# Redesigning a nanobody against the ATP synthase epsilon chain

The target was the ATP synthase epsilon chain from Alphaproteobacteria.

Target sequence: MSAGLIKTKIISPDQEIYSGNSEMVVLPGEEGDFAAMFEHAPLITYLRAGKIEVFELDNSDKIVYFVSGGFVKVEDNICMIMVDYIKKFSDIDVKSNEEKISQLLNQVDEEKDDSLKSSLLNSIDLLKSENSFALEH

Starting nanobody, numbered sequentially along the chain: QVQLQESGGGLVQPGGSLRLSCAASGSTSSIYAMGWYRQAPGKQRELVAAILSSGRTYYADSVKGRFTISRDNAKNTVYLQMNSLKPEDTAVYYCTAYLRRSGREYWGQGTQVTVSS

In silico complex, binder last:
């Protein structure tokens, strides 16, 4: 075999989103993009909001996910990615997100609790970020 | 330990071409992959192209069809041929090398590419 593979898993709190072997996984690290590949040394780091790109051996098309952030642990040739919010780019609905942003903005205007207001604003920022990544892709 | 030396950056008009080079020296026998990242002002660093020891190549969608990565194994050097350059290709381009068992990419100091009309 001329190329090595790294076992890659993407997990949300409730389910396994992806499991497979890949030649490379590009991740949105806090310090910028980085790649996990065959026999990557041990690493634990945070992920910022951004794209996860999975490059499989038998598929010239990469698999692209938007994530709100998360963690990655690389150890023993396994790339374990743990995320809170994730969506495959093919599943992103820009118009639906725009409608949800409008609804959330109205809720922000009515909300008096600073903690709840901040949570609503974070949700708006997430949806805006998701749309921005979808339109660039 | 690996050292990376980049060259070939500069100022070019839209539609023009540049060829970036990156020579690796030092403990090069365990290099598994080499590649190019770029970072534009105010943006996050992104992968542009990579070439694995197998010869397989990968490209960012924004450069596919315009950029070509190649490798001279005898010289431990990678090249990035950049054709049909656009203003949005303006960035600092960083060469990287991934060594088996090292766990992280080694980085060059970067070379500026500016595409200006």
């Amino acid at each position: 075999m001329s190329a090595g593979l790294i076992k890659t898993k993407i997990i949300s709190p409730d389910q396994e989103i992806y499991s497979g072997n890949s030649e490379m996984v590009v991740l949105p690290g806090e310090e910028g993009d980085f790649a996990a590949m065959f026999e990557h040394a041990p690493l634990i780091t945070y992920l910022r909001a951004g794209k996860i790109e999975v490059f499989e051996l038998d598929n010239s098309d990469k698999i692209v996910y938007f994530v709100s952030g998360g963690f990655v642990k690389v150890e023993d040739n396994i790339c374990m990615i743990m995320v809170d919010y994730i969506k495959k780019f093919s599943d992103i609905d820009v118009k639906s997100n725009e409608e949800k942003i409008s609804q959330l903005l109205n809720q922000v205007d009515e909300e008096k609790d600073d903690s709840l207001k901040s949570s609503l604003l974070n949700s708006i920022d997430l949806l805006k970020s998701e749309n921005s990544f979808a339109l660039e892709h | 330990q690996v050292q990376l030396q980049e060259s070939g950056g500069g100022l070019v008009q839209p539609g023009g071409s540049l060829r970036l080079s990156c020579a690796a020296s030092g403990s090069t026998s365990s290099i598994y992959a080499m590649g190019w990242y770029r970072q534009a002002p105010g943006k996050q660093r992104e992968l542009v192209a990579a070439i694995l020891s197998s010869g397989r190549t990968y490209y960012a969608d924004s450069v596919k069809g315009r950029f070509t990565i190649s490798r001279d194994n005898a010289k431990n050097t990678v090249y990035l041929q950049m054709n049909s350059l656009k203003p949005e290709d303006t960035a600092v381009y960083y060469c990287t090398a991934y060594l088996r068992r090292s766990g992280r990419e080694y980085w060059g100091q970067g070379t500026q590419v500016t595409v200006s009309s």

All structures and outcomes here were computed, and none was measured experimentally.

## The patch around target Met37

Round 1 introduced A33W/Y98W, and predicted affinity fell. In the parent, here the starting nanobody, Ala33 of CDR1 and Tyr98 of CDR3 both rested against target Met37. Tyr98 also lay against target His40 and hydrogen-bonded to the backbone of Phe38 and His40. The variant could not be placed reliably. Two tryptophans may have crowded the patch, and tryptophan lacks tyrosine's hydroxyl, but the effects could not be separated.

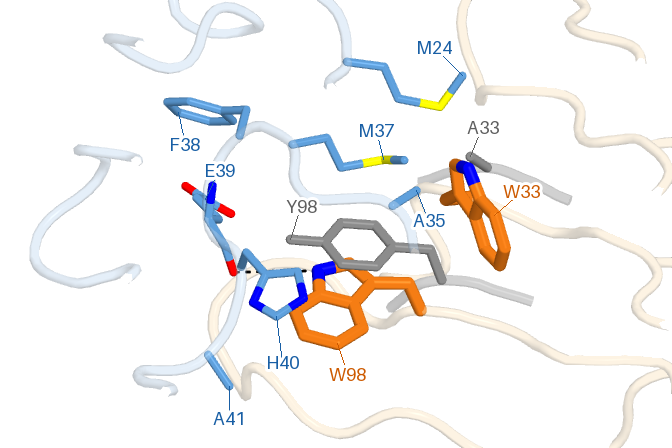
A33W/Y98W near target Met37, Phe38 and His40, with old side chains in gray, new ones in orange and target residues in blue. Dashes in these pictures mark polar contacts in a single prediction; some don't hold up in repeat predictions, and the text doesn't count them.

## CDR2 and the strands at target Glu23 and Phe55

L52F/R56F, in round 2, was predicted to be deleterious. Binder Leu52 had leaned on target Glu23, while binder Arg56 formed a salt bridge with that glutamate and a hydrogen bond to the backbone of target Leu57. No dependable binding mode emerged. Phenylalanine can make neither polar interaction, and two rings were probably poor company for a carboxylate.

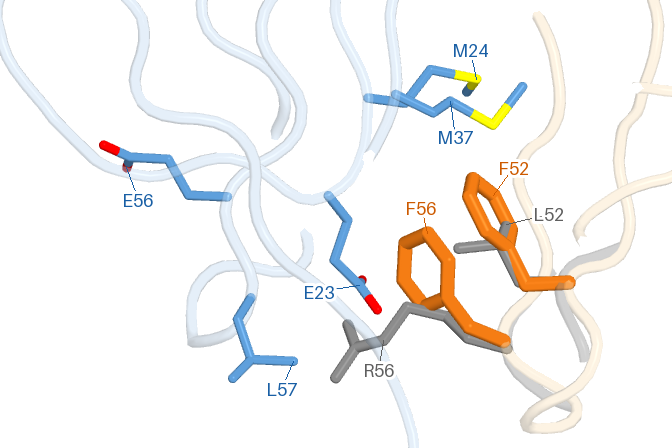
L52F/R56F laid onto the parent's pose, near target Glu23 and Leu57.

Round 3 tested Y58F/G103S, which was predicted to be neutral, so the parent stayed. Binder Tyr58 had hydrogen-bonded to target Glu23 and covered Met24 and Phe55. Phenylalanine lost the hydrogen bond but lay against all these residues, suggesting that the nonpolar contact mattered more than the hydroxyl. In CDR3, Ser103 only grazed the target, much as glycine had, and neighboring Arg101 gained a backbone-to-backbone hydrogen bond with target Glu39.

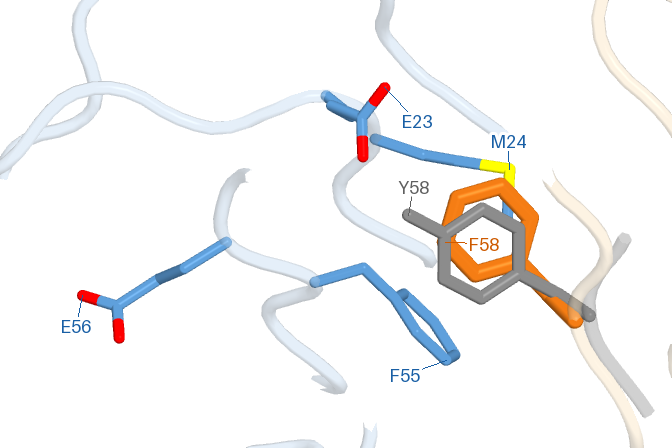
Y58F beside target Glu23, Met24 and Phe55.

With Y58V alone, in round 4, predicted affinity dropped. The model no longer settled on a pose. Valine is hydrophobic but short, and it may not have reached far enough to cover target Met24 and Phe55 as the rings had.

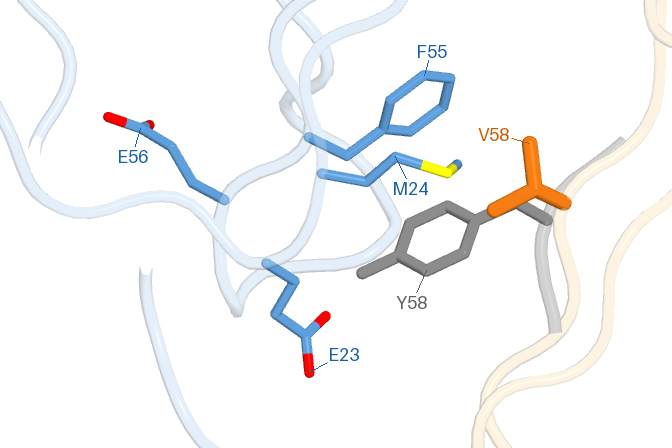
Y58V with target Glu23, Met24 and Phe55.

Round 5 paired Y58E/S102Q and was predicted to be deleterious, with no trustworthy pose. Glutamate would put a negative charge against the target's nonpolar Met24 and Phe55, close to the like charge of Glu23. That seemed the likelier cause, since Ser102 in CDR3 had no persistent contact, though the glutamine could have contributed.

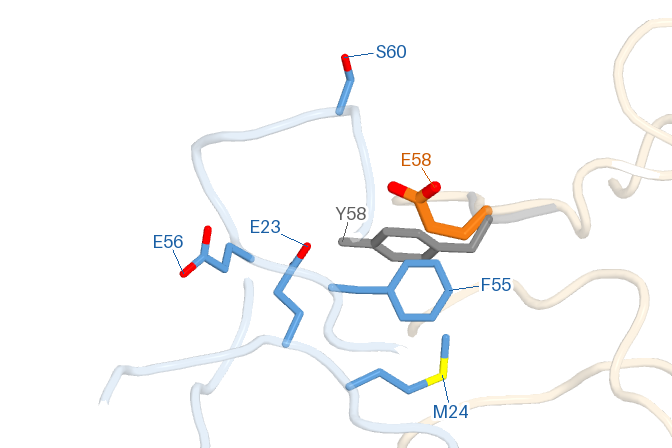
Y58E laid onto the parent's pose, near target Glu23, Met24 and Phe55.

The single change R56Q lowered predicted affinity in round 6, and the nanobody's placement became uncertain. Glutamine can donate hydrogen bonds, but it is neutral and shorter than arginine. In this parent it apparently could not replace the links to target Glu23 and the Leu57 backbone.

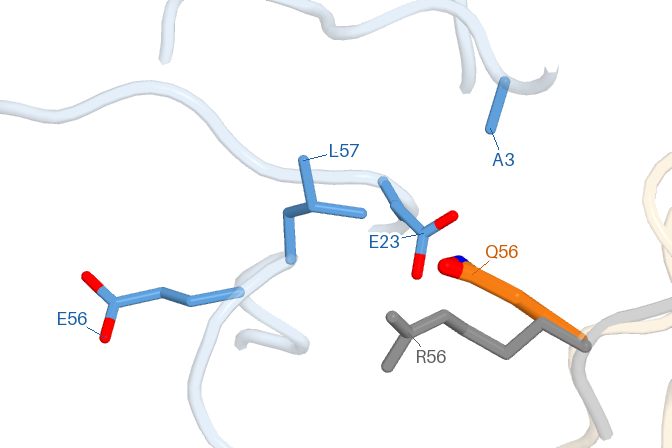
R56Q laid onto the parent's pose, near target Glu23 and Leu57.

## CDR3 and the loop at target His40

Round 7 made Y98K/R100G/E105P, and predicted affinity declined. Binder Arg100 had only brushed target Glu39, and binder Glu105 had done the same at Ala35, so Tyr98 was the main contact removed. Lysine would offer no ring to set against target Met37 and His40, while glycine and proline could have reshaped the loop. Without a credible pose, these explanations remained open.

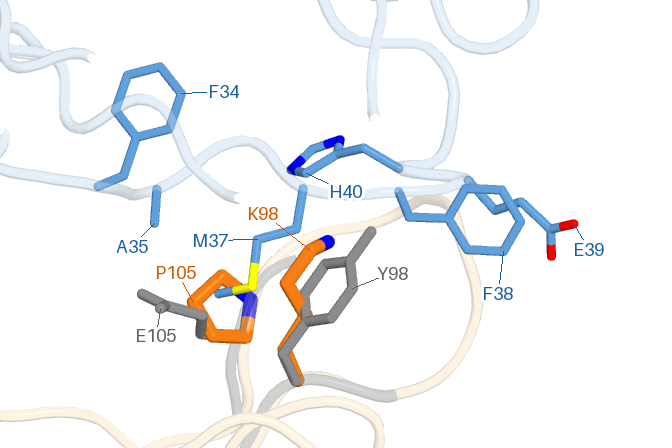
Y98K and E105P laid onto the parent's pose, near target Ala35, Met37 and His40.

Y98V/R100H/R101N was predicted to be deleterious in round 8, again leaving the binding mode unresolved. Both binder arginines had been at the fringe of target Glu39. Valine at 98 would lose the tyrosine's reach and its hydrogen bonds to the target backbone. Every variant lacking Tyr98 had now scored below the parent, which pointed to it as an anchor, although it was never changed alone.

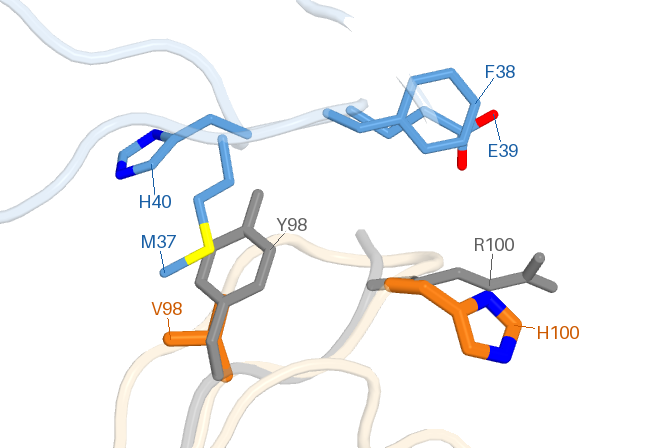
Y98V and R100H laid onto the parent's pose, near the target loop from Met37 to His40.

## The edges of CDR2 and CDR3

In round 9, S53Q/R56M reduced predicted affinity and gave no convincing placement. Binder Ser53 had made no lasting contact. Methionine keeps much of arginine's length but has no polar tip for target Glu23 or the Leu57 backbone, which made position 56 the likelier source of the loss.

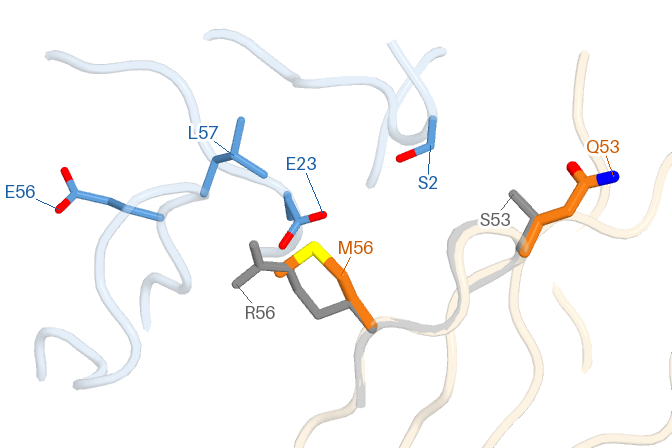
S53Q/R56M laid onto the parent's pose, near target Glu23 and Leu57.

Round 10, S102D/R104K, was predicted to be deleterious. Neither CDR3 residue had touched the target consistently, yet the variant had no well-defined pose, so the contacts did not explain the result. Added negative charge near an acidic surface was one possibility.

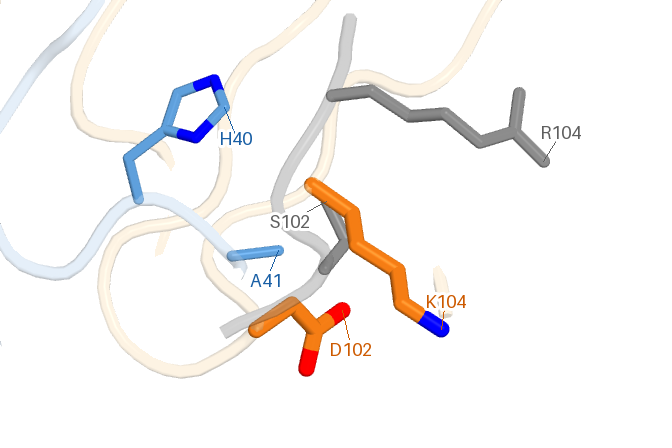
S102D/R104K with target His40 and Ala41.

A50D/R101K/G103N left predicted affinity about level in round 11, and the parent was kept. The nanobody, however, bound differently in the model. Its Ala50 had just reached target Met24, whereas Asp50 lay against target Lys73 and formed a salt bridge with it. Lys101 lost the arginine's faint contact with target Glu39, and position 103 moved from the edge of target His40 and Ala41 to that of Ile44 and Thr45. The tie therefore said little about how these changes would suit the original site.

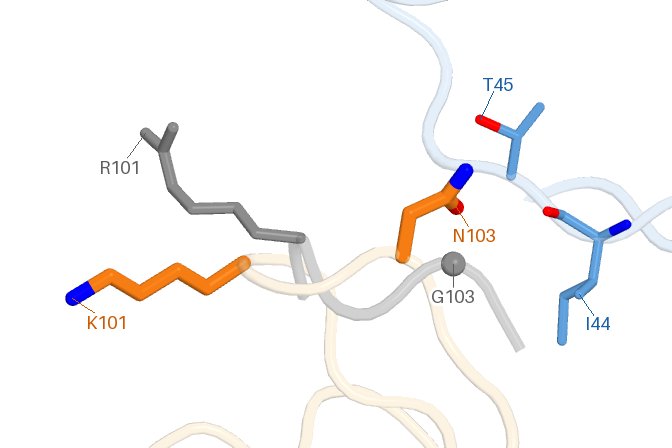
R101K and G103N near target Ile44 and Thr45, with the old binder laid onto the new pose.

## Around target Glu23 and Phe38

Round 12 brought L52P/R56N, and predicted affinity rose, making this variant the parent. Binder Pro52 rested on target Glu23 as leucine had, and Asn56 replaced the salt bridge with a hydrogen bond to the same glutamate. Nearby, binder Ser54 gained a hydrogen bond to Glu23, Tyr58 packed against it, and Ala50 settled onto target Met24.

Proline may have shaped CDR2 so that it sat more closely around the glutamate. Neither change was isolated, but the pair showed that a charge at 56 was dispensable in this setting, despite the earlier result with glutamine.

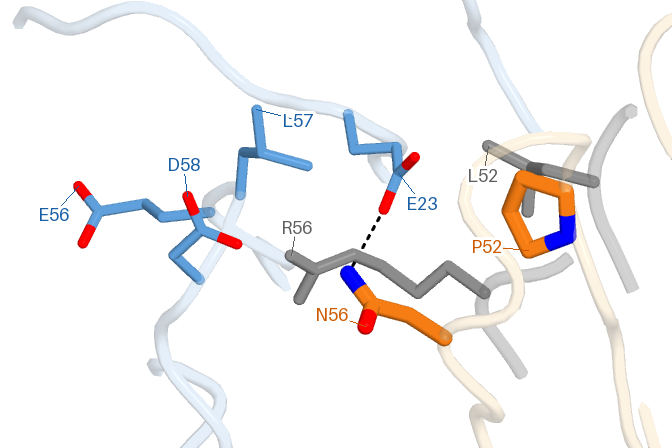
L52P/R56N beside target Glu23 and Leu57.

R100L, on its own, was predicted to be beneficial in round 13 and was carried forward. In the new parent, binder Arg100 lay against target Phe38, and leucine kept that contact. A compact nonpolar side chain plausibly suited the ring better than a long, charged one.

Elsewhere, binder Glu105 gained a hydrogen bond to the backbone of target Ala35, and the backbone of binder Arg101 lost one to Glu39. Framework Asp61 gave up a salt bridge with target Lys51 but also escaped the like charge of Glu53, so the gain may not have been purely local.

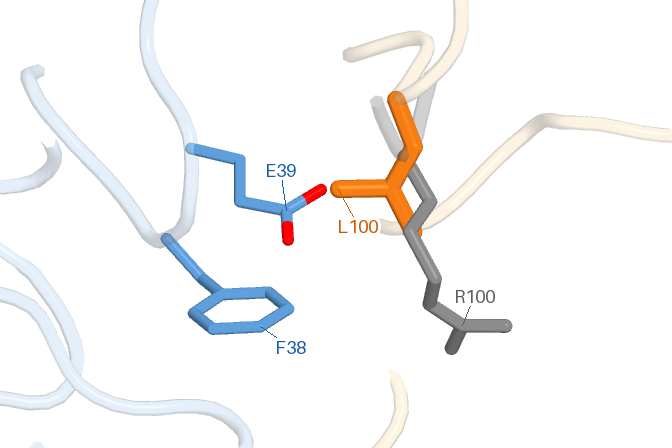
R100L beside target Phe38 and Glu39.

Round 14 tried S54L/Y59L, and predicted affinity fell, so both changes were dropped. Binder Leu54 lay against target Glu23 and Leu57 and bonded to Glu23 through its backbone, but it lacked the serine's hydroxyl. Binder Tyr59 had made a backbone hydrogen bond to target Lys62, whereas Leu59 had no steady contact.

The pose also shifted, rearranging the framework contacts. Binder Gln44 moved from target Arg48 to Glu30 and Glu31, Leu47 took over from Tyr37 against target Asp33, and Arg45 lost its bond to the backbone of target Glu31. The added nonpolar contact apparently did not make up for these losses.

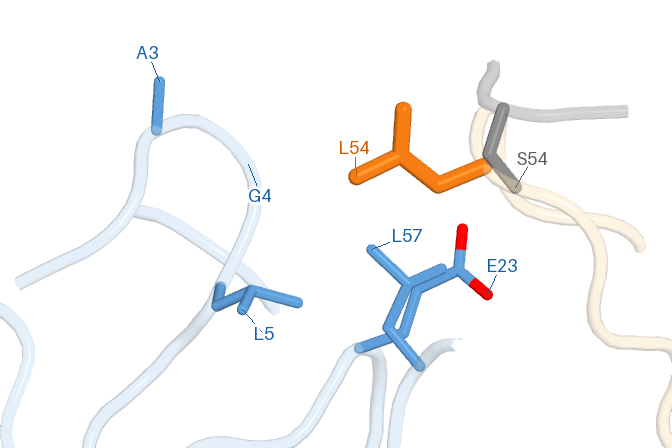
S54L near target Glu23 and Leu57.

N56R/Y58I/S102R raised predicted affinity in round 15 and was kept. In the parent's model, binder Asn56 had bonded to target Glu23 and the Leu57 backbone. The returning arginine restored the salt bridge and reached the backbone of target Glu56 and Asn59. Binder Ile58 gave up the tyrosine's contacts with Glu23 but still covered target Met24 and Phe55, perhaps because it extends slightly farther than valine. Arg102, like the serine before it, only skimmed target Ala41.

The backbones of binder Ser54 and Gly103 gained hydrogen bonds to target Glu23 and His40, respectively. Binder Tyr37 came against target Phe34, while Tyr59 lost its bond to Lys62. No single change could be credited.

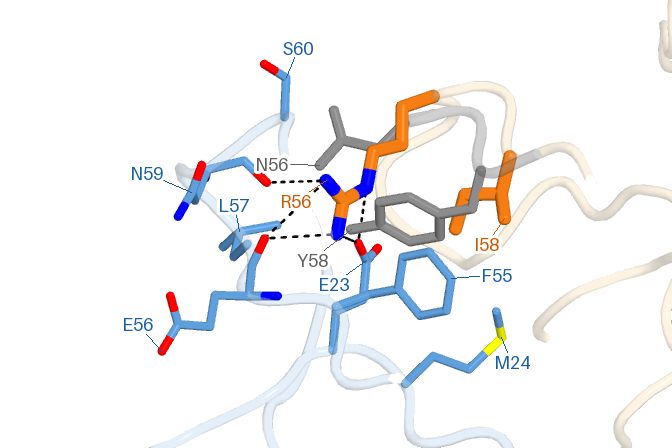
N56R and Y58I with target Glu23, Met24, Phe55, Glu56 and Asn59.

## What the predictions favor

The round 15 design was the best overall, with a confidently modelled interface and predicted affinity far above the start. Its net changes were L52P/Y58I/R100L/S102R.

Final sequence: QVQLQESGGGLVQPGGSLRLSCAASGSTSSIYAMGWYRQAPGKQRELVAAIPSSGRTIYADSVKGRFTISRDNAKNTVYLQMNSLKPEDTAVYYCTAYLLRRGREYWGQGTQVTVSS

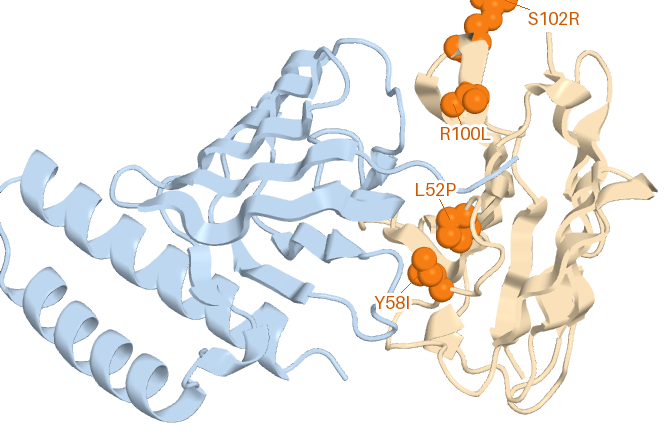
The final complex, with the target in pale blue, the binder in pale orange and side chains that differ from the start as orange spheres.

At target Glu23, the predictions favored a CDR2 with Pro52 against the glutamate and hydrogen-bond donors around it: Ser54 and, at 56, arginine or, alongside the proline, asparagine. Target Met24 and Phe55 called for a sizeable hydrophobic side chain at binder position 58, with tyrosine, phenylalanine and isoleucine all accommodated.

On the target loop from Met37 to His40, the predictions favored keeping the binder's small Ala33 and its Tyr98, which both packed and bonded to the backbone, with Leu100 against target Phe38. Binder Tyr32 and Glu105 flanked this patch. Framework Tyr37, Gln44, Arg45 and Leu47 held the target stretch from Val26 to Ala35, and Asp61 paired with target Lys62, though none of these was varied.

The predictions argued against Val58 and, in the Leu52 background, Gln56. With less certainty, because they came in combinations, they also disfavored replacing Tyr98, bulk at 33, nonpolar side chains at 54 or 56, and acidic ones at 58 or 102.